Researcher: How does a nanobody grip a site on arsenate reductase 2.2, from flowering plants, where greasy side chains lie among polar and charged ones?

The target sequence is: MARGVSYVSAAQLVPMLRDPRIAVVDVRDEERIYDAHIAGSHHYASDSFGERLPELAQATKGKETLVFHCALSKVRGPSCAQMYLDYLSEADEDSDVKNIMVLERGFNGWELSGRPVCRCKDAPCKGVCS

The starting nanobody is: EVQLAESGGGLVEPGGSLRLSCAASGRIDDILRLGWGRQAPGKQRELVATIYILGYIRYVDSVKGRFTISRDNAKNTVYLQMNSLKPEDTAVYYCNAVDTNEGGLLEESWGQGTQVTVSS

A model of the two together, with the target as the first chain:
């Protein structure tokens, strides 16, 4: 497997979100509840992430790229991305995932740059934001 | 760049114990994953125990219940306590680290290895 964890800027991610084979994974903890989020993103809080790896794999079946982020993408985001890469490498099951990425500067950078956010209370977010 | 130095390998009888140590030097504040891999003759290297910066620990099934990974942040050291050793645990054991880098990739480092031989 020739996968590694790479970084993506918010500017690069915006056009990627049109591709249905891309999933965004938000690993923020409490701030996901009170802050906005990227529309359609999956919430897998970092404080329980290691226990929910099989659940995330099932929820993202068919995705080829997973983009992880936390608030700043300094610790929680990269750590969860590496943990998921390790999980996929140890499983002998087929996976469609080809790329594991981290959103540079996290959600805070995304929001600060004026990019669109969702404030829905749905769990999971359906990607339809008013 | 992280530099890793292993110690504690040796020859031990089946059922015995060893404790491996790995001293990490250089910039280690951002190490996301520390671990131990092993490579037996004729086999590919495999990670057997890992500890993540968030505190999560993983073991491969073949060592669960027998091996314990731990870290001492004050000494920048990771340990592998190996109990109930079996001949199939015979391998070179390598310390492993993954850190963030500024080039947009996570960077993996390996030590030089320490031999563990389990034989009567």
């Amino acid at each position: 497997m020739a996968r590694g964890v790479s970084y993506v800027s918010a500017a690069q991610l915006v056009p990627m979100l049109r591709d249905p084979r891309i999933a965004v994974v938000d690993v923020r903890d409490e701030e996901r509840i009170y802050d906005a989020h990227i529309a359609g993103s999956h919430h897998y809080a970092s404080d329980s992430f290691g226990e929910r790896l099989p659940e995330l794999a099932q929820a993202t079946k068919g995705k080829e790229t997973l983009v992880f982020h936390c608030a700043l993408s300094k610790v929680r985001g990269p750590s969860c991305a590496q943990m998921y890469l390790d999980y996929l490498s140890e499983a002998d099951e087929d996976s469609d995932v080809k790329n594991i990425m981290v959103l540079e500067r996290g959600f805070n950078g995304w929001e600060l740059s004026g990019r669109p956010v969702c404030r829905c209370k749905d769990a999971p977010c359906k990607g339809v934001c008013s | 760049e992280v530099q890793l130095a292993e110690s504690g390998g040796g020859l031990v009888e089946p059922g015995g114990s060893l404790r491996l140590s790995c001293a990490a030097s250089g910039r280690i504040d951002d190490i996301l994953r520390l671990g131990w891999g092993r490579q037996a003759p004729g086999k590919q290297r495999e990670l057997v125990a890992t500890i993540y910066i968030l505190g999560y620990i993983r073991y491969v099934d073949s060592v669960k219940g027998r091996f314990t990974i731990s870290r001492d942040n004050a000494k920048n050291t990771v340990y592998l306590q190996m109990n109930s050793l079996k001949p199939e645990d015979t391998a070179v054991y390598y310390c492993n680290a993954v850190d963030t880098n500024e080039g947009g990739l996570l960077e993996e480092s390996w030590g030089q290895g320490t031999q563990v031989t389990v034989s009567s």

Modeller: It has to cover nonpolar surface without stranding polar groups. Nothing here is measured in a lab; structures and outcomes alike are computed. Numbering is sequential along each chain, not an antibody scheme. Mutations are always in the binder, and each design is built on and compared with the reference, the best so far.

Researcher: What does Leu106Arg do in the CDR3 loop?

Modeller: It ranks far worse. Leucine rests against target Val5 and Gln82. Arginine hydrogen-bonds to Gln82 but gives up that packing, and binder Leu105 leaves target Ser6. A charge seems a poor exchange for nonpolar contact here.

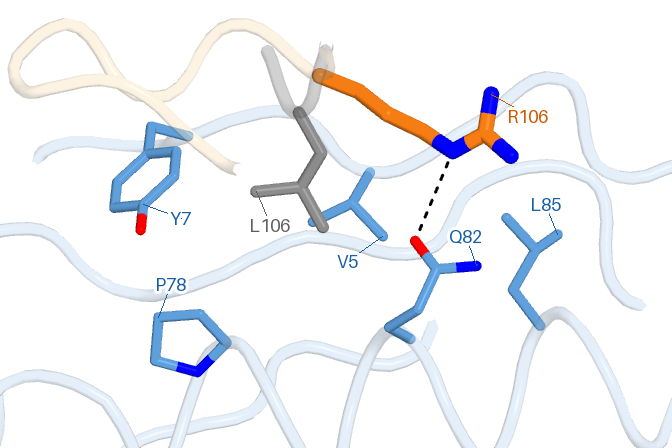
Leu106Arg, old side chain gray and new orange, with target residues including Val5 and Gln82 in blue. These views use one predicted model apiece and draw its polar contacts as dashes; a bond that most other predictions lack is treated as absent in the text.

Researcher: And Tyr52Arg, in CDR2?

Modeller: By the model, it is far less likely to bind. Tyrosine lies against target Met83 and hydrogen-bonds to Asp86. Arginine could in principle pair with that acid, but it has no reliable placement, suggesting the ring matters.

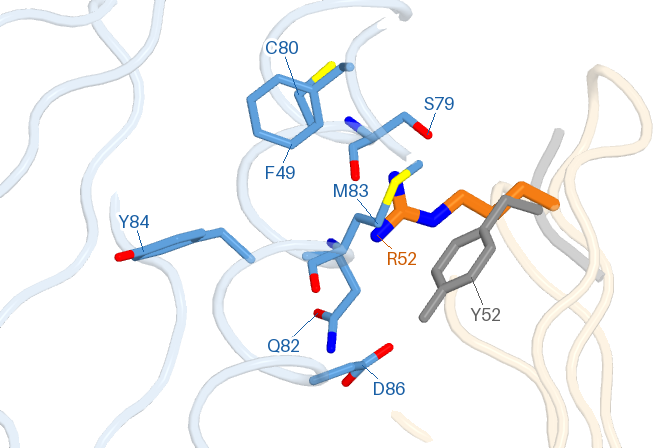
Tyr52Arg overlaid on the reference pose, near target Met83 and Asp86.

Researcher: What about Gly104Leu, in CDR3?

Modeller: This ranks better and becomes the reference. Both residues only graze target Tyr7, so their contacts don't explain the gain. Replacing flexible glycine may steady the loop.

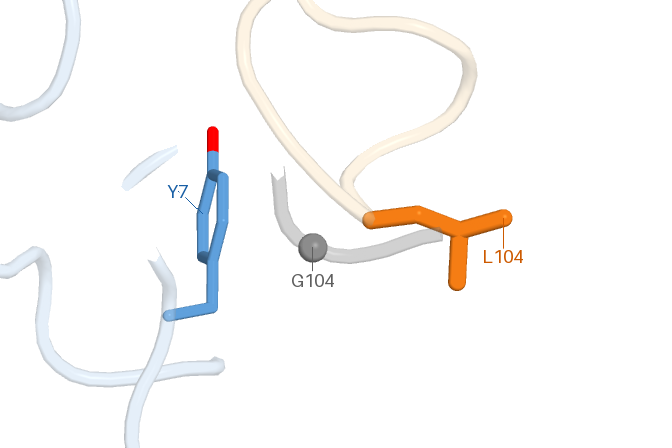
Gly104Leu beside target Tyr7.

Researcher: How does Tyr52Arg+Leu54Val+Gly103Ala+Leu104Val fare?

Modeller: It ranks much lower, with no dependable pose. It shortens Leu54, which meets target Arg76 and Ser79, though Tyr52Arg, already damaging alone, may suffice to explain the drop.

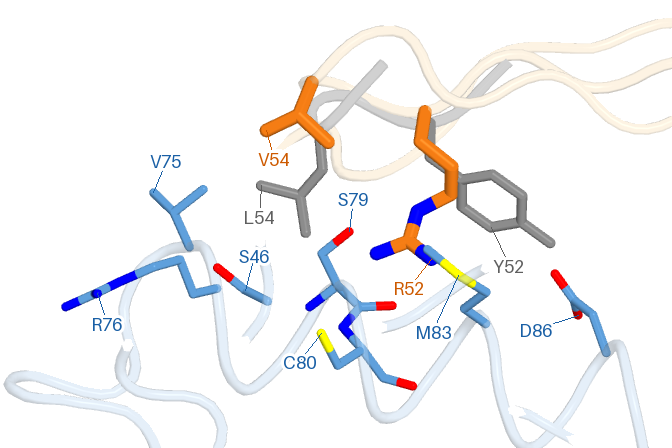
Tyr52Arg+Leu54Val overlaid on the reference pose, near target Arg76, Ser79, Met83 and Asp86.

Researcher: And Tyr52Thr+Leu54Met+Gly103Ser+Leu106Trp?

Modeller: That ranks far worse, and its placement is uncertain. Reference Leu106 sits among target Val5, Tyr7, Pro78 and Gln82. Tryptophan might crowd them, and threonine lacks tyrosine's reach, but neither effect is isolated.

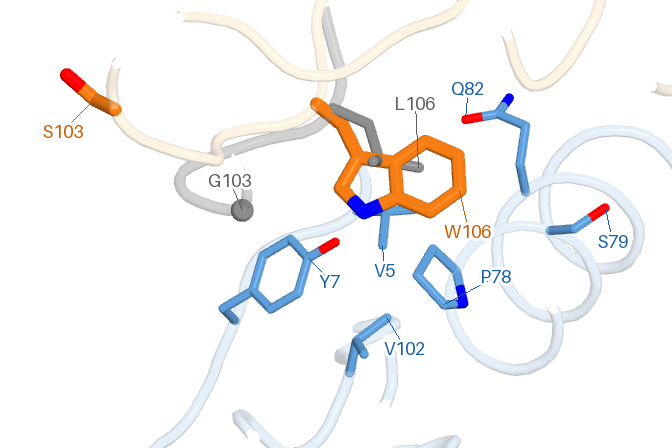
Leu106Trp+Gly103Ser overlaid on the reference pose, near target Val5, Tyr7 and Pro78.

Researcher: What comes of Ile53Gln+Tyr56Leu+Gly103Phe+Leu106Met?

Modeller: The model finds binding much less likely and settles on no pose. In CDR2, Tyr56 contacts target Gly50 and Met83 and hydrogen-bonds to the backbone from Ser46 to Gly50. Leucine lacks its ring and hydroxyl, one possible cause among several.

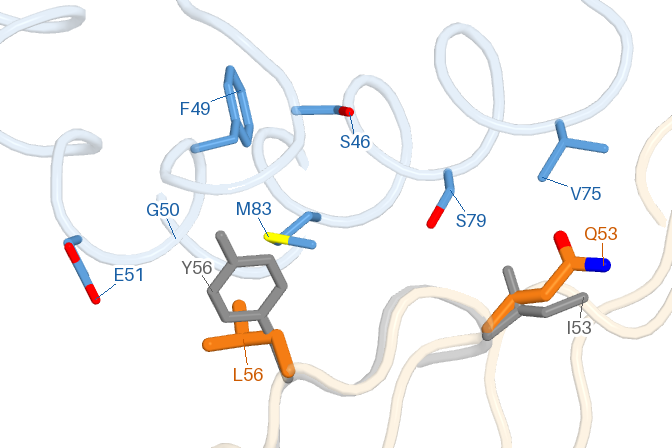
Tyr56Leu+Ile53Gln with target Gly50, Val75 and Met83.

Researcher: What about Val98Tyr+Leu104Ala+Leu105Gly+Leu106Arg, all in CDR3?

Modeller: It ranks far lower, with no trustworthy new contacts. In the reference, Val98 leans on target Gln82, and Leu105 on target Val5 and Ser6. Removing the leucines probably strips useful nonpolar surface, and Leu106Arg already hurts alone.

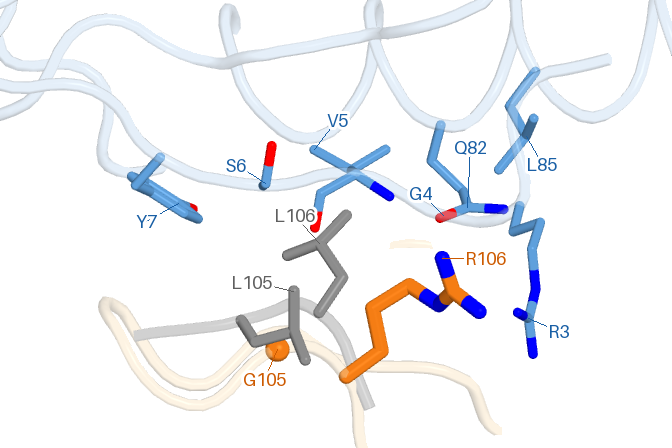
Leu106Arg+Leu105Gly with target Val5, Ser6, Tyr7 and Gln82.

Researcher: And Ile53Leu+Leu105Asp?

Modeller: This design ranks worse. Position 53 brushes target Val75 and Ser79 either way, whereas aspartate loses Leu105's packing on target Val5 and Ser6. Binder Leu106 also slips off target Tyr7, so the new charge is the likelier cause.

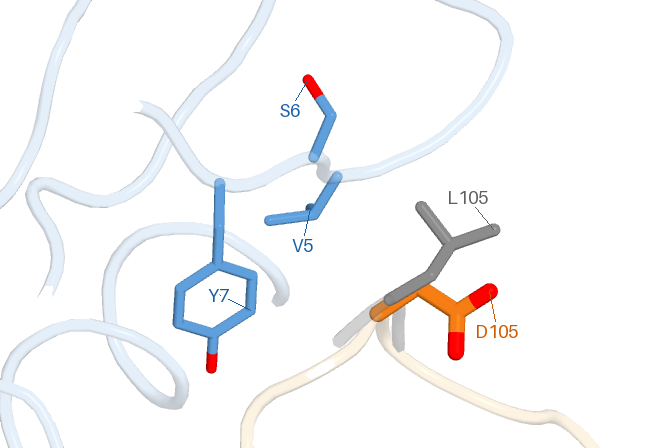
Leu105Asp with target Val5, Ser6 and Tyr7.

Researcher: How does Leu54Met+Leu106Phe do?

Modeller: It ranks higher, and both mutations carry forward. Methionine keeps target Arg76 and trades Ser79 for Ser46. Phenylalanine keeps target Val5, Tyr7 and Pro78 and reaches Val102, though the Gln82 contact and a backbone hydrogen bond to Val5 go, as do some of binder Tyr56's hydrogen bonds. The ring may fill this greasy patch better, but either mutation could be responsible.

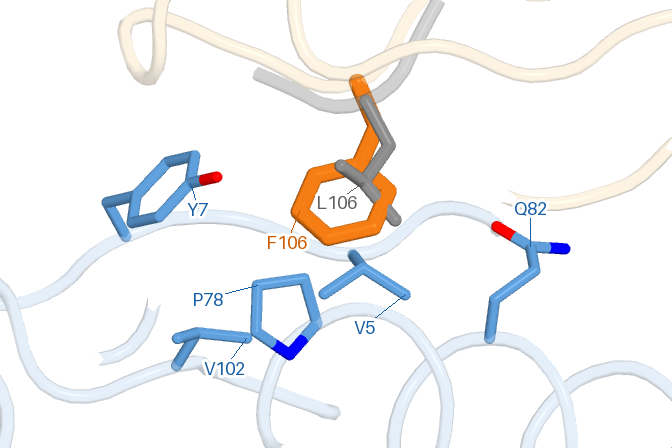
Leu106Phe with target Val5, Tyr7, Pro78 and Val102.

Researcher: What happens with Arg33Glu+Tyr52Thr?

Modeller: Binding is predicted to be far less likely, and no clear pose emerges. Arg33, in CDR1, forms a salt bridge with target Asp86, which also accepts binder Tyr52's hydrogen bond. Both partners are replaced, and glutamate would probably repel that acid.

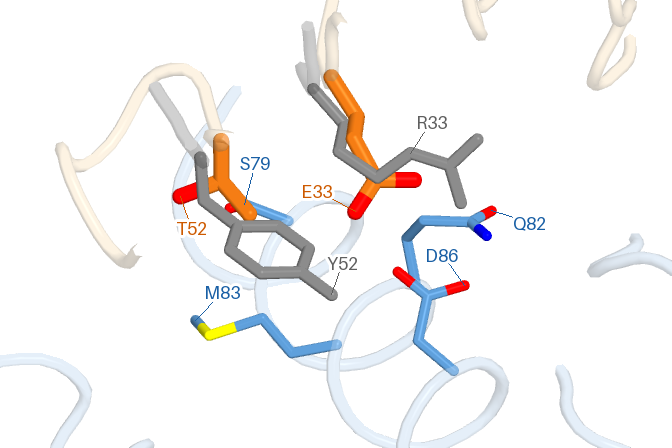
Tyr52Thr+Arg33Glu with target Gln82, Met83 and Asp86.

Researcher: And Tyr52Asp+Phe106Leu?

Modeller: It ranks much worse. Tyrosine covers target Gln82, Met83 and Asp86, while aspartate merely skims Met83. Leu106 loses target Val102 but regains its backbone bond to Val5. Since leucine serves in earlier references, I suspect mainly Asp52.

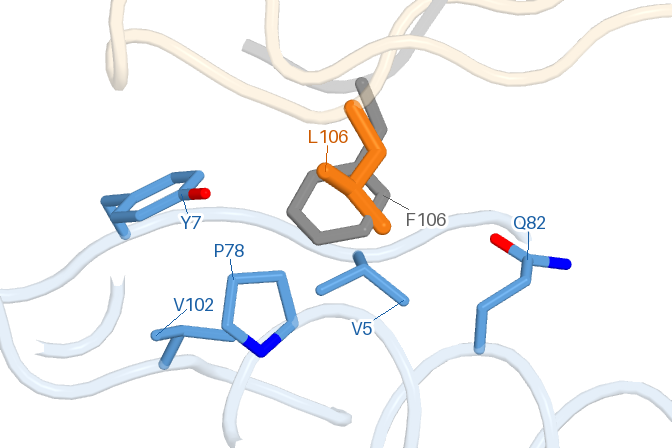
Phe106Leu with target Val5, Tyr7, Pro78 and Val102.

Researcher: What about Leu32Ile+Arg33Leu+Arg58Lys+Phe106Leu?

Modeller: That ranks lower. Ile32 adds contacts with target Val75 and Gln82, and Lys58 preserves the salt bridge to target Glu90. However, Leu33 cannot pair with target Asp86, and Leu106 retains only target Val5. Those losses apparently outweigh the gains.

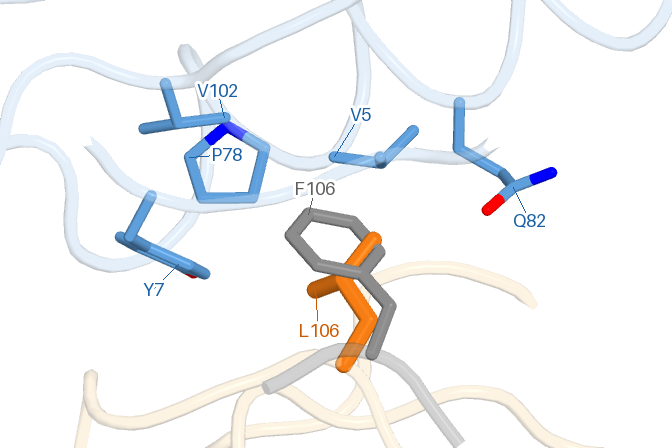
Phe106Leu with target Val5, Tyr7, Pro78 and Gln82.

Researcher: How does Val98Glu+Phe106Tyr fare?

Modeller: It ranks far worse and cannot be placed confidently. An acid replaces the valine against target Gln82, and a hydroxyl joins the ring facing target Val5 and Val102. Burying either polar group could be costly.

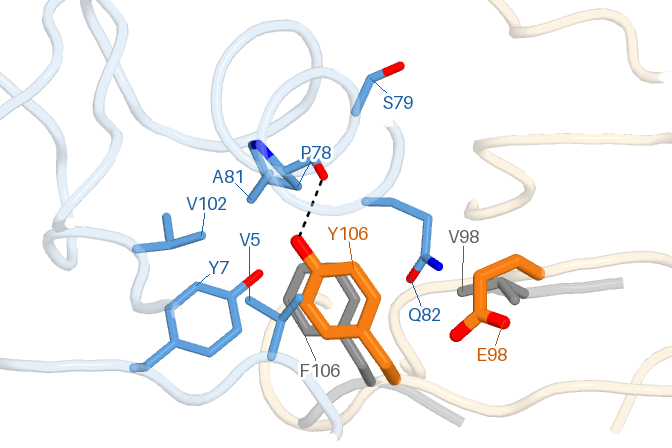
Phe106Tyr+Val98Glu with target Val5, Gln82 and Val102.

Researcher: And Tyr52Arg+Met54Leu?

Modeller: By the model, it is much less likely to bind, with its pose unresolved. Leu54 is tolerated earlier, which again points to losing tyrosine's packing and its hydrogen bond to target Asp86.

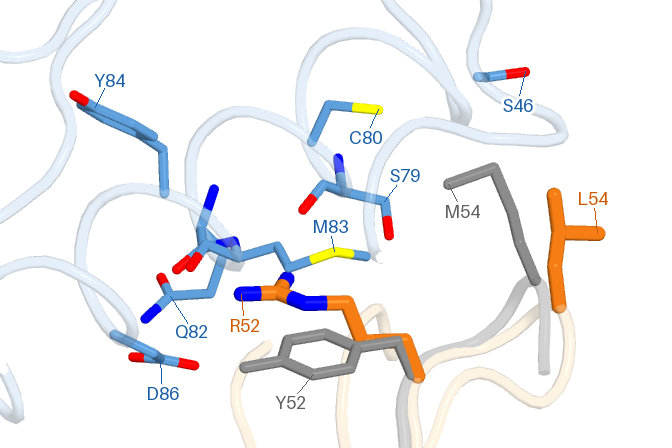
Tyr52Arg+Met54Leu overlaid on the reference pose, near target Ser46, Met83 and Asp86.

Researcher: What comes of Asp30Gly+Ile53Val+Val98Ile+Thr100Val?

Modeller: It ranks better and becomes the reference. Val53 settles against target Val75, and Val100 against target Tyr7, where their predecessors make only glancing contact. Ile98 stays on target Gln82, and position 30 has no steady contact either way. Binder Leu32 gains a backbone hydrogen bond to target Ser79, Met54 shifts from target Arg76 to Ser79 and Cys80, and Phe106 loses target Val102. Snugger packing plausibly helps, but no single mutation can be credited.

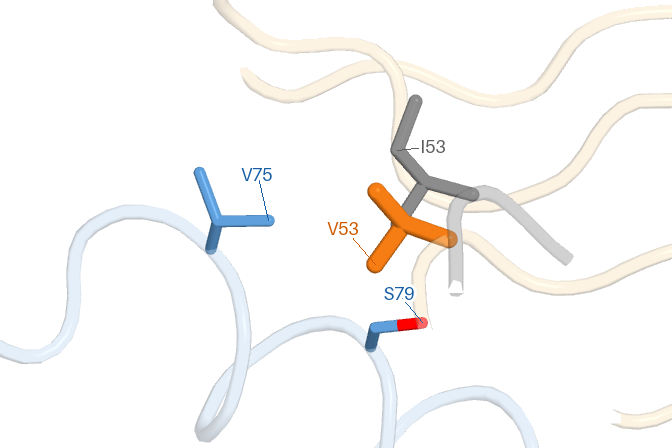
Ile53Val with target Val75 and Ser79.

Researcher: Which design is best overall?

Modeller: That one, which ranks far above the start and has a confidently predicted interface. It carries Asp30Gly+Ile53Val+Leu54Met+Val98Ile+Thr100Val+Gly104Leu+Leu106Phe.

Its sequence is: EVQLAESGGGLVEPGGSLRLSCAASGRIDGILRLGWGRQAPGKQRELVATIYVMGYIRYVDSVKGRFTISRDNAKNTVYLQMNSLKPEDTAVYYCNAIDVNEGLLFEESWGQGTQVTVSS

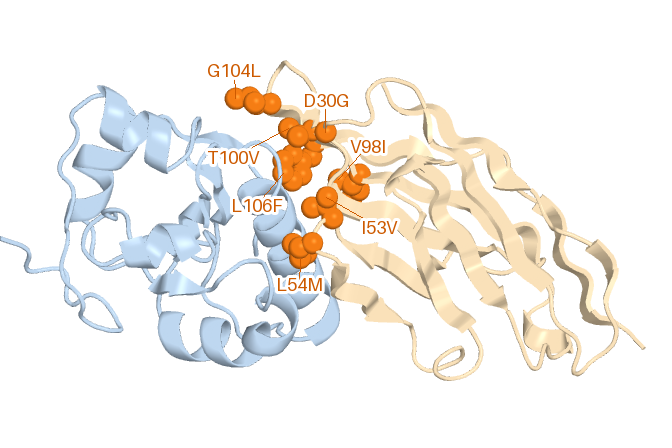
The final complex, target pale blue and binder pale orange, with side chains that differ from the start as orange spheres.

Researcher: So what does this target want from a binder?

Modeller: The predictions favor nonpolar packing with a few polar anchors. Binder Tyr52 supplies a ring for target Met83 and a hydroxyl for Asp86, while Tyr56 covers target Gly50 and Met83. Positive side chains at binder positions 33 and 58 pair with target Asp86 and Glu90.

Position 106 suits phenylalanine or leucine against target Val5, Tyr7 and Pro78, supported by nonpolar residues at binder positions 32, 53, 54, 98, 100 and 104. The predictions disfavor replacing Tyr52 or putting arginine at 106. On the weaker evidence of combined mutations, they also disfavor losing Arg33 or Tyr56 and placing acids at 98 or 105.